Biochemist: The target is ribonuclease E inhibitor RraB from Bacteroidota: MSQYITKESNNENIVEQKEMNGHTFSILIDKRYKEFEEVQLDFYFYSDDPVKLEKLAENLSSKGYEMDVVEESSSENEFVLDGTSIAINLSIENLNKWTTEMCNLGLSHDCEFSGWELEI

The starting minibinder is: MSELKKEVLSLVEELLENYDSEDPEIQKKVKELADKIVELVQKIDDVKFLDKIAKMRESVKSPNKNKKVVIEALMEVRVLARKKRKEKRKQ

Co-folded model of the target and the binder:
Amino acid sequence: MSQYITKESNNENIVEQKEMNGHTFSILIDKRYKEFEEVQLDFYFYSDDPVKLEKLAENLSSKGYEMDVVEESSSENEFVLDGTSIAINLSIENLNKWTTEMCNLGLSHDCEFSGWELEI
Amino acid sequence: MSELKKEVLSLVEELLENYDSEDPEIQKKVKELADKIVELVQKIDDVKFLDKIAKMRESVKSPNKNKKVVIEALMEVRVLARKKRKEKRKQ
């Protein structure tokens, strides 16, 4: 079975995602969200094997997450899974903690966490 | 590929090529490119294409102030792609 991501690439992704969290959080507060508001985040995972994403979706569903079906991505041999999180208190500290947890859960399933959004 | 999709892809490539410039004229153009991209993608129903465009935000590495302009534009594209994906699943 080929490996899609590594522990090293996951560590780099965590750094990048936390940096992105700062920018995304600033955009949301500037638009229509308030700090410490309860929100449900839309998030994304990618992998090279739909079975890896399906098992990740089962894990997340068992934790109360709302998961969509795995679909083909725009790239050949790449698949995407999107979902909606449980309620999270909107702060940079909670976003960074949750992001780190999502990245690490993805690593354990060989799936890459690709960020999150809220409607703006 | 449709002409509209070609235009959007060209604008995104130009945006990504220029967003980290320190030239004030180019910095002004970056905002105009971002606004145009967001306008045009509203007319595109191809979810895989929209996902491709949104994913190009992974190429944004520079720490300059135009980074947020690009991130916001491509975030709007991904939000749109998700909405259209959900609509297709209900059909």

Every structure and binding outcome here comes from prediction rather than measurement. What does the first round's edit, Leu74Phe, do?

Structural biologist: Binder Leu74, in helix 4, has no consistent contact with the target. The edit is predicted to be helpful and becomes the running best. Phe74 makes no lasting contact either. Elsewhere, binder Asp51 gains a hydrogen bond to target Ser73 and binder Lys67 leaves target Glu19 and His23, which doesn't clearly explain the gain.

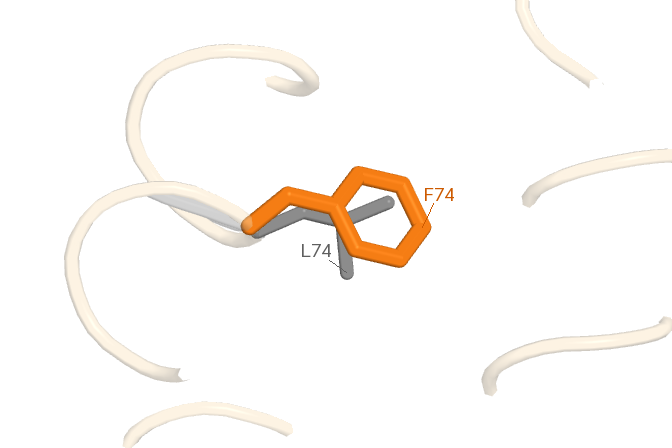
Leu74Phe, with the old side chain gray and the new one orange; target residues, blue in close-ups, are too distant to appear here. The close-ups each come from a single predicted structure, whose polar contacts are dashed; the text follows the consensus of the predictions, so the two can differ.

Biochemist: What about Lys28Glu, Lys67Ile and Lys86Arg together?

Structural biologist: Binder Lys28 in helix 2 and loop residue Lys67 have no regular partners, while Lys86 in helix 4 grazes target Asp68 and Thr84. The set is predicted to strengthen binding, so it carries forward. Ile67 rests against target His23, Arg86 forms a salt bridge with target Asp68, and Glu28 stays unengaged. Either new interaction could contribute.

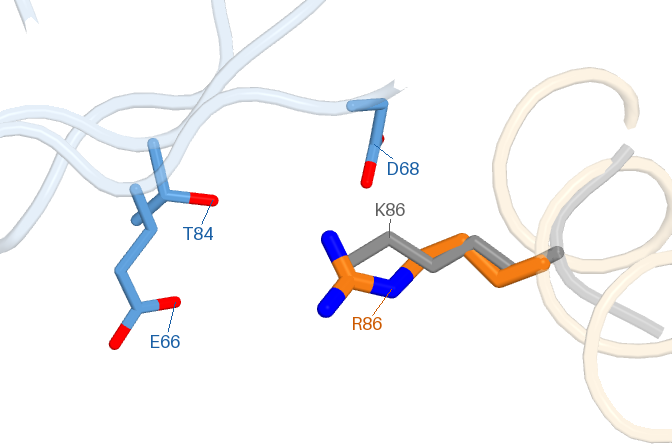
Lys86Arg, with target Glu66, Asp68 and Thr84.

Biochemist: And Arg86Val?

Structural biologist: That replaces the arginine paired with target Asp68. It is predicted to weaken binding, and Arg86 stays. Valine only brushes Asp68, probably because a short, uncharged side chain has little to offer this acidic patch.

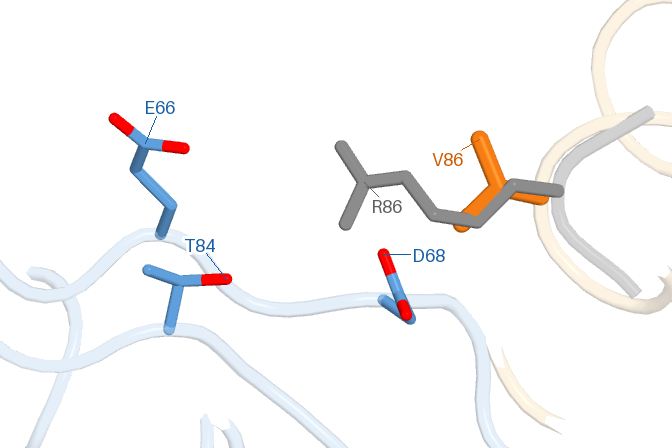
Arg86Val, with target Glu66, Asp68 and Thr84.

Biochemist: How does Arg78Glu fare?

Structural biologist: Binder Arg78, in helix 4, lies against target Tyr44 and Glu117 and hydrogen-bonds to Tyr46 and Ser114. The edit is predicted to destabilize the complex severely and is dropped. No reliable binding arrangement emerges. I infer that glutamate disrupts that network and brings negative charge too near target Glu117.

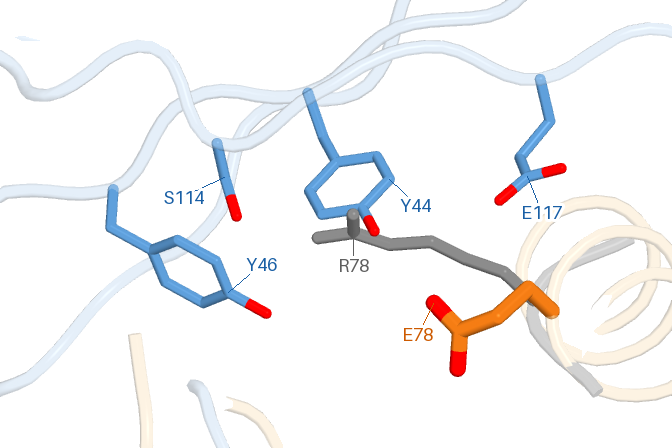
Arg78Glu, with target Tyr44, Tyr46, Ser114 and Glu117.

Biochemist: The next round combines Lys55Glu, Lys83Arg and Arg86Lys. What happens?

Structural biologist: Binder Lys55, in helix 3, contacts target Tyr46 and pairs with Glu78. In helix 4, Lys83 and Arg86 pair with target Glu119 and Asp68, respectively. This variant is far less likely to bind, by the model, and is set aside. Its placement is uncertain. The charge reversal facing target Glu78 is my suspect, since the other edits preserve charge, but no variant isolates it.

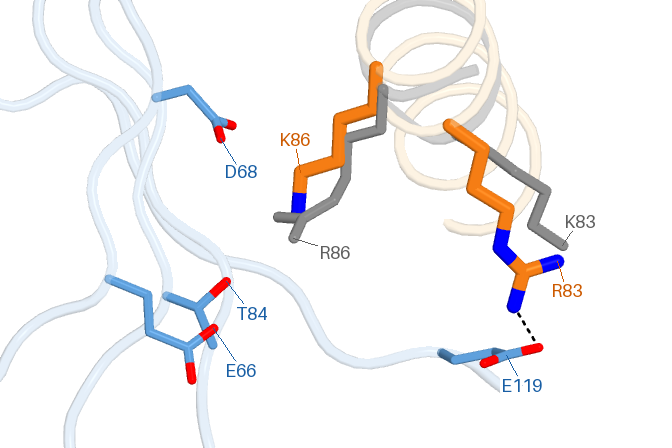
Arg86Lys and Lys83Arg, with target Glu66, Asp68, Thr84 and Glu119.

Biochemist: What does Lys68Gln do?

Structural biologist: Binder Lys68, in helix 4, hydrogen-bonds to target Ser26, leans on Ile27 and forms a salt bridge with Asp30. Glutamine is predicted to be harmful, so lysine remains. Gln68 still meets target Ile27, but loses Ser26 and offers Asp30 only a hydrogen bond. The charge pairing seems to matter.

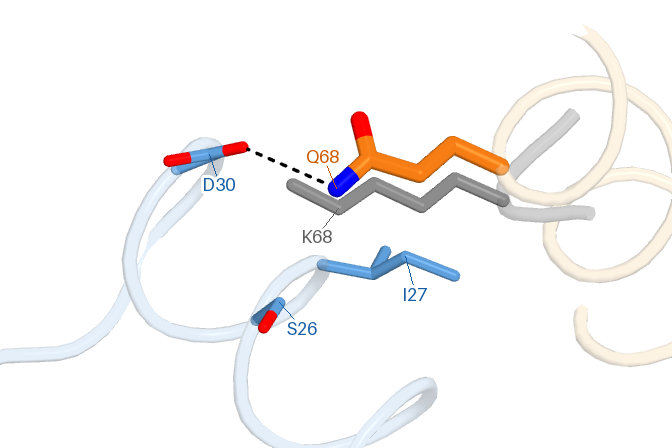
Lys68Gln, with target Ser26, Ile27 and Asp30.

Biochemist: And Arg57Trp with Arg82Gln and Lys83Glu?

Structural biologist: Binder Arg57, in helix 3, touches target Met20, hydrogen-bonds to the Ser114 backbone and pairs with Glu117. Binder Arg82, in helix 4, bridges target Asp42, Asp68 and Asp82 and hydrogen-bonds to Thr84 and the Gly83 backbone. Binder Lys83 pairs with target Glu119. Together the edits are predicted to weaken binding greatly, and none is kept. The model finds no convincing complex, plausibly because so much positive charge facing acidic residues is gone.

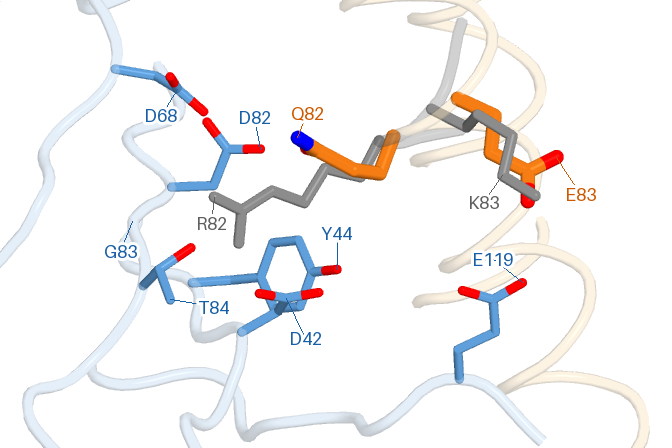
Arg82Gln and Lys83Glu laid onto the earlier design's pose, with target residues including Asp42, Asp68, Asp82 and Glu119.

Biochemist: What about Arg57Trp alone?

Structural biologist: Again, the arginine starts against target Met20, Ser114 and Glu117. This edit is predicted to destabilize the complex, though less than the triple, and is discarded. Tryptophan retains only the Met20 contact, suggesting that bulk cannot replace arginine's polar interactions.

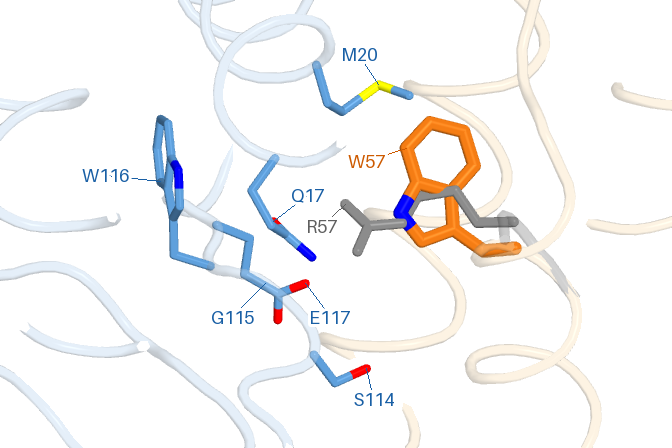
Arg57Trp, with target residues including Met20, Ser114 and Glu117.

Biochemist: How do Arg57Phe, Glu72Gln and Arg78Lys turn out?

Structural biologist: Binder Arg57 has those same partners, and Arg78 meets target Tyr44, Tyr46, Ser114 and Glu117. Binder Glu72, in helix 4, pairs with target Lys31 and touches Ile120. The combination is predicted to be very harmful, leaving the running best unchanged. Phe57 disengages, and Gln72 touches target Ile27 and Ile120 without a salt bridge. Lys78 holds target Tyr44 and the Ser114 backbone but loses Tyr46 and Glu117. Lysine may be a poor substitute for arginine's branched tip, though the effects can't be separated.

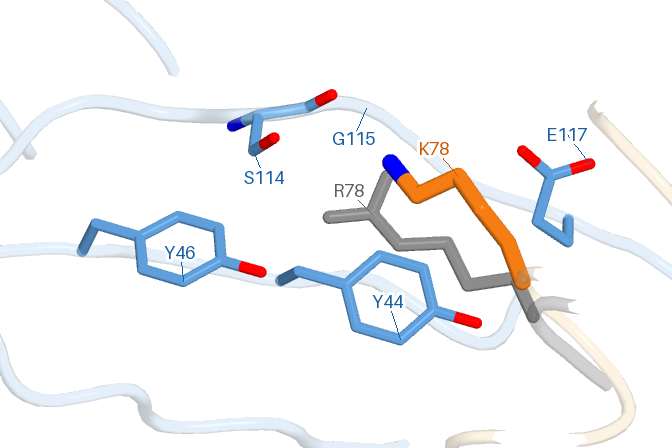
Arg78Lys, with target Tyr44, Tyr46, Ser114, Gly115 and Glu117.

Biochemist: And Met75Leu?

Structural biologist: Binder Met75, in helix 4, nestles among target Thr24, Ile27, Glu117 and Ile120. By the model, the leucine variant is less likely to bind, so methionine stays. Leu75 retains target Glu117 and Ile120 only. Its shorter, branched side chain probably cannot span the patch.

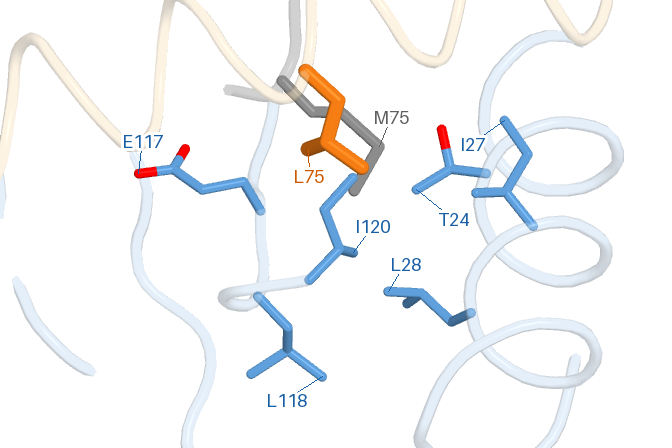
Met75Leu, with target residues including Thr24, Ile27, Glu117 and Ile120.

Biochemist: What comes of Asp51Asn, Arg85Asn and Arg89Phe?

Structural biologist: Binder Asp51, in helix 3, hydrogen-bonds to target Tyr46. In helix 4, Arg85 pairs with target Glu71 and Asp82, while Arg89 pairs with target Asp68 and Glu71 and hydrogen-bonds to the Val69 backbone. The edits are predicted to weaken binding sharply and are dropped. Both asparagines merely skim the target, and Phe89 lies on target Val69 and Glu71. The lost salt bridges are a likely cause.

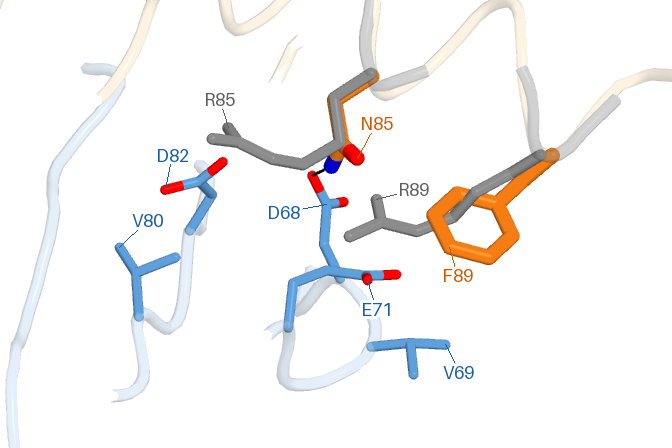
Arg89Phe and Arg85Asn, with target Asp68, Val69, Glu71, Val80 and Asp82.

Biochemist: What about Glu58Arg, Asn64Asp and Asn66Ala?

Structural biologist: Binder Glu58, in helix 3, just reaches target Ser114, and the loop asparagines have no persistent contacts. This set is predicted to stabilize the complex and becomes the running best. Arg58 forms a salt bridge with target Glu112, and binder Pro63 settles onto target Glu19, Met20 and His23, while binder Ile67 leaves His23. Ala66 stays unengaged, and Asp64 sits near the like charge of target Glu19. The gains may outweigh that repulsion, but no single edit can be credited.

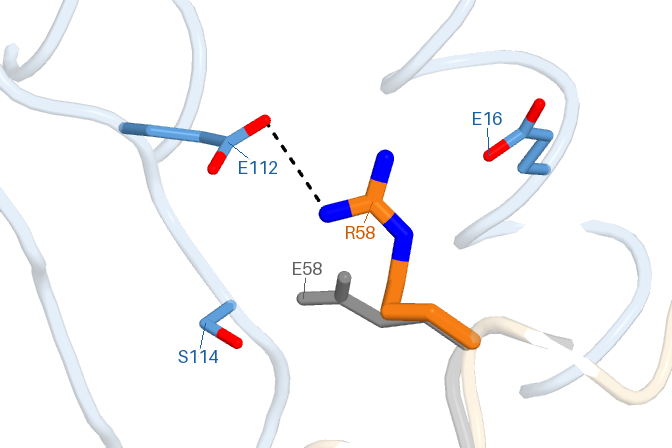
Glu58Arg, with target Glu16, Glu112 and Ser114.

Biochemist: And the round with Lys31Ser, Arg57Leu and Lys65Glu?

Structural biologist: Binder Lys31 in helix 2 and loop residue Lys65 lack regular partners, and Arg57 now touches only target Met20. The variant is much less likely to bind, by the model, and is not kept. It has no dependable docked structure. Losing positive charge against an acidic target may matter, since the old contacts hardly explain so large a drop.

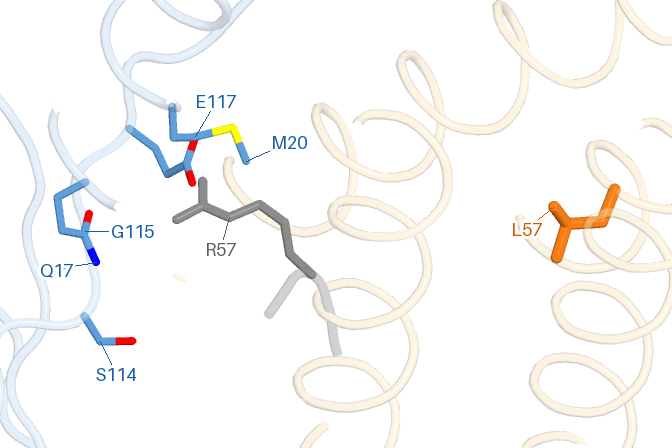
Arg57Leu laid onto the earlier design's pose, with target residues including Met20, Ser114 and Glu117.

Biochemist: How about Lys48Ser, Asp64Tyr and Arg89Tyr?

Structural biologist: Binder Lys48, in helix 3, pairs with target Glu72. Asp64 is near target Glu19, and Arg89 holds target Asp68, Val69 and Glu71. These edits are predicted to be strongly harmful, so the running best stands. Ser48 grazes target Ser73 and Ser74, Tyr64 makes a backbone hydrogen bond with target His23, and Tyr89 hydrogen-bonds to target Glu71. These apparently cannot repay the missing salt bridges.

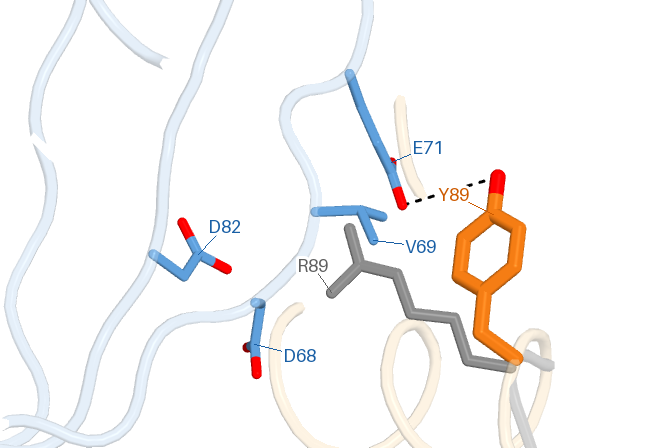
Arg89Tyr, with target Asp68, Val69, Glu71 and Asp82.

Biochemist: What do Lys83Glu, Arg86Met and Arg89Asp do?

Structural biologist: Binder Lys83 pairs with target Glu119, Arg86 now only brushes target Glu66, Asp68 and Thr84, and Arg89 has the same partners as before. The set is predicted to destabilize the complex greatly and is rejected. The model cannot place this binder with confidence. The new carboxylates would face acidic target residues, so repulsion is plausible.

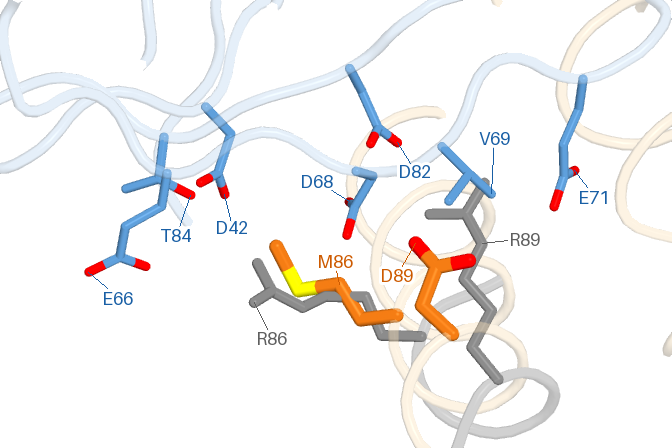
Arg89Asp and Arg86Met laid onto the earlier design's pose, with target residues including Glu66, Asp68 and Glu71.

Biochemist: And Pro63Asp?

Structural biologist: This binder loop proline rests on target Glu19, Met20 and His23. Replacing it is predicted to weaken binding, so it stays. Asp63 makes no sustained contact, perhaps because a carboxylate suits neither nonpolar Met20 nor acidic Glu19 on the target.

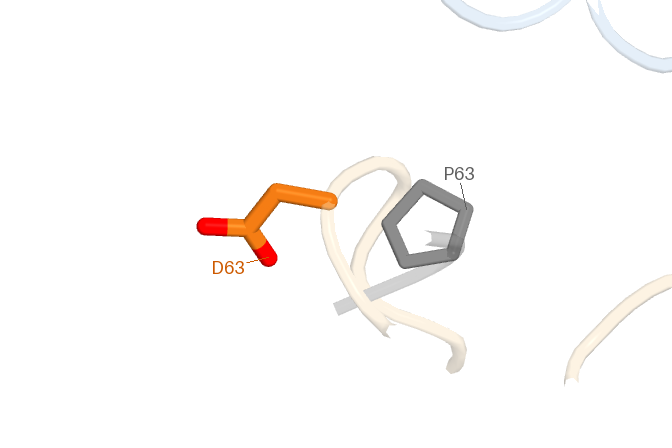
Pro63Asp, with the old binder laid onto the new pose and no target residue near enough to draw.

Biochemist: What happens with Val47Pro, Ser62Lys and Glu76Lys?

Structural biologist: Binder Val47 in helix 3 and loop residue Ser62 have no consistent contacts, while Glu76 in helix 4 touches target Ile120. This variant is more likely to bind, by the model, and becomes the running best. Pro47 and Lys62 remain unengaged, and Lys76 still touches Ile120. Binder Asp51 gains hydrogen bonds to target Ser74, but other contacts disappear, including binder Arg85's salt bridge with target Glu71. The contacts give no clear explanation, though added positive charge may help.

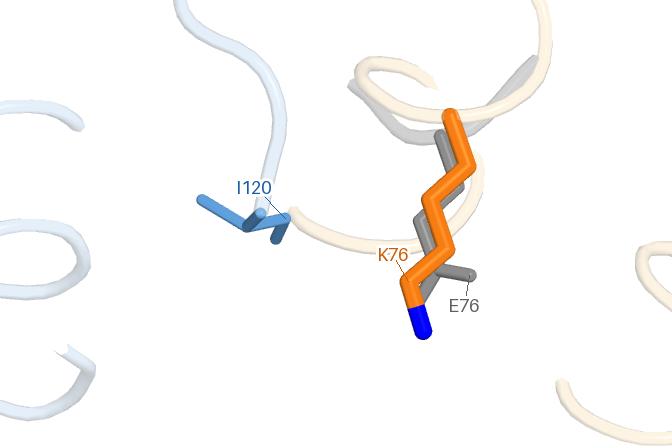
Glu76Lys, with target Ile120.

Biochemist: Which design is best overall?

Structural biologist: That one, which is far more likely to bind than the start, by the model. It carries Lys28Glu, Val47Pro, Glu58Arg, Ser62Lys, Asn64Asp, Asn66Ala, Lys67Ile, Leu74Phe, Glu76Lys and Lys86Arg, and its interface is predicted with confidence.

Its sequence is: MSELKKEVLSLVEELLENYDSEDPEIQEKVKELADKIVELVQKIDDPKFLDKIAKMRRSVKKPDKAIKVVIEAFMKVRVLARKKRREKRKQ

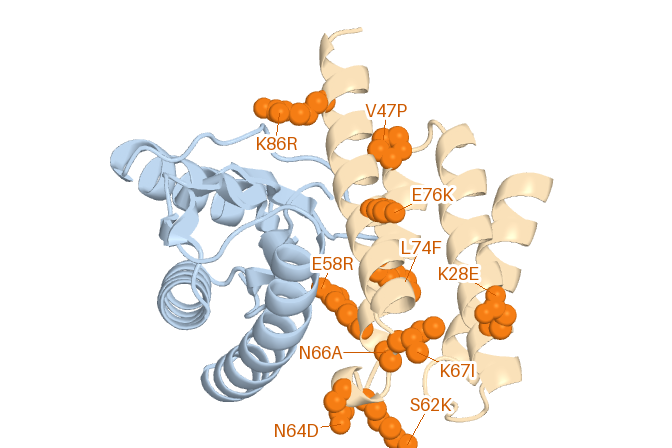
The final complex, with the target pale blue, the binder pale orange and side chains that differ from the start as orange spheres.

Biochemist: So what does this target want from a binder?

Structural biologist: The predictions favor long, positive side chains on helices 3 and 4, facing the target's acidic surface. Single edits support binder Arg78 near target Tyr44, Ser114 and Glu117, Lys68 beside target Asp30, and Arg86 beside target Asp68. They also favor binder Arg57 over tryptophan, although its contacts fade in the final design. Grouped edits suggest, less directly, keeping binder Lys48, Lys55, Arg58, Arg82, Lys83, Arg85 and Arg89 for their salt bridges.

They also favor nonpolar packing on the target helix bearing Met20, His23 and Ile27, supplied by binder Pro63, flexible Met75 and Ile71, which no round varies. Acidic residues have a place where they have partners, as binder Asp51 does in target Tyr46 and Ser74, and binder Glu72 in target Lys31. By these predictions, avoid placing carboxylates against the acidic patches, trading salt bridges for neutral or aromatic side chains, and shortening the reach of binder Met75.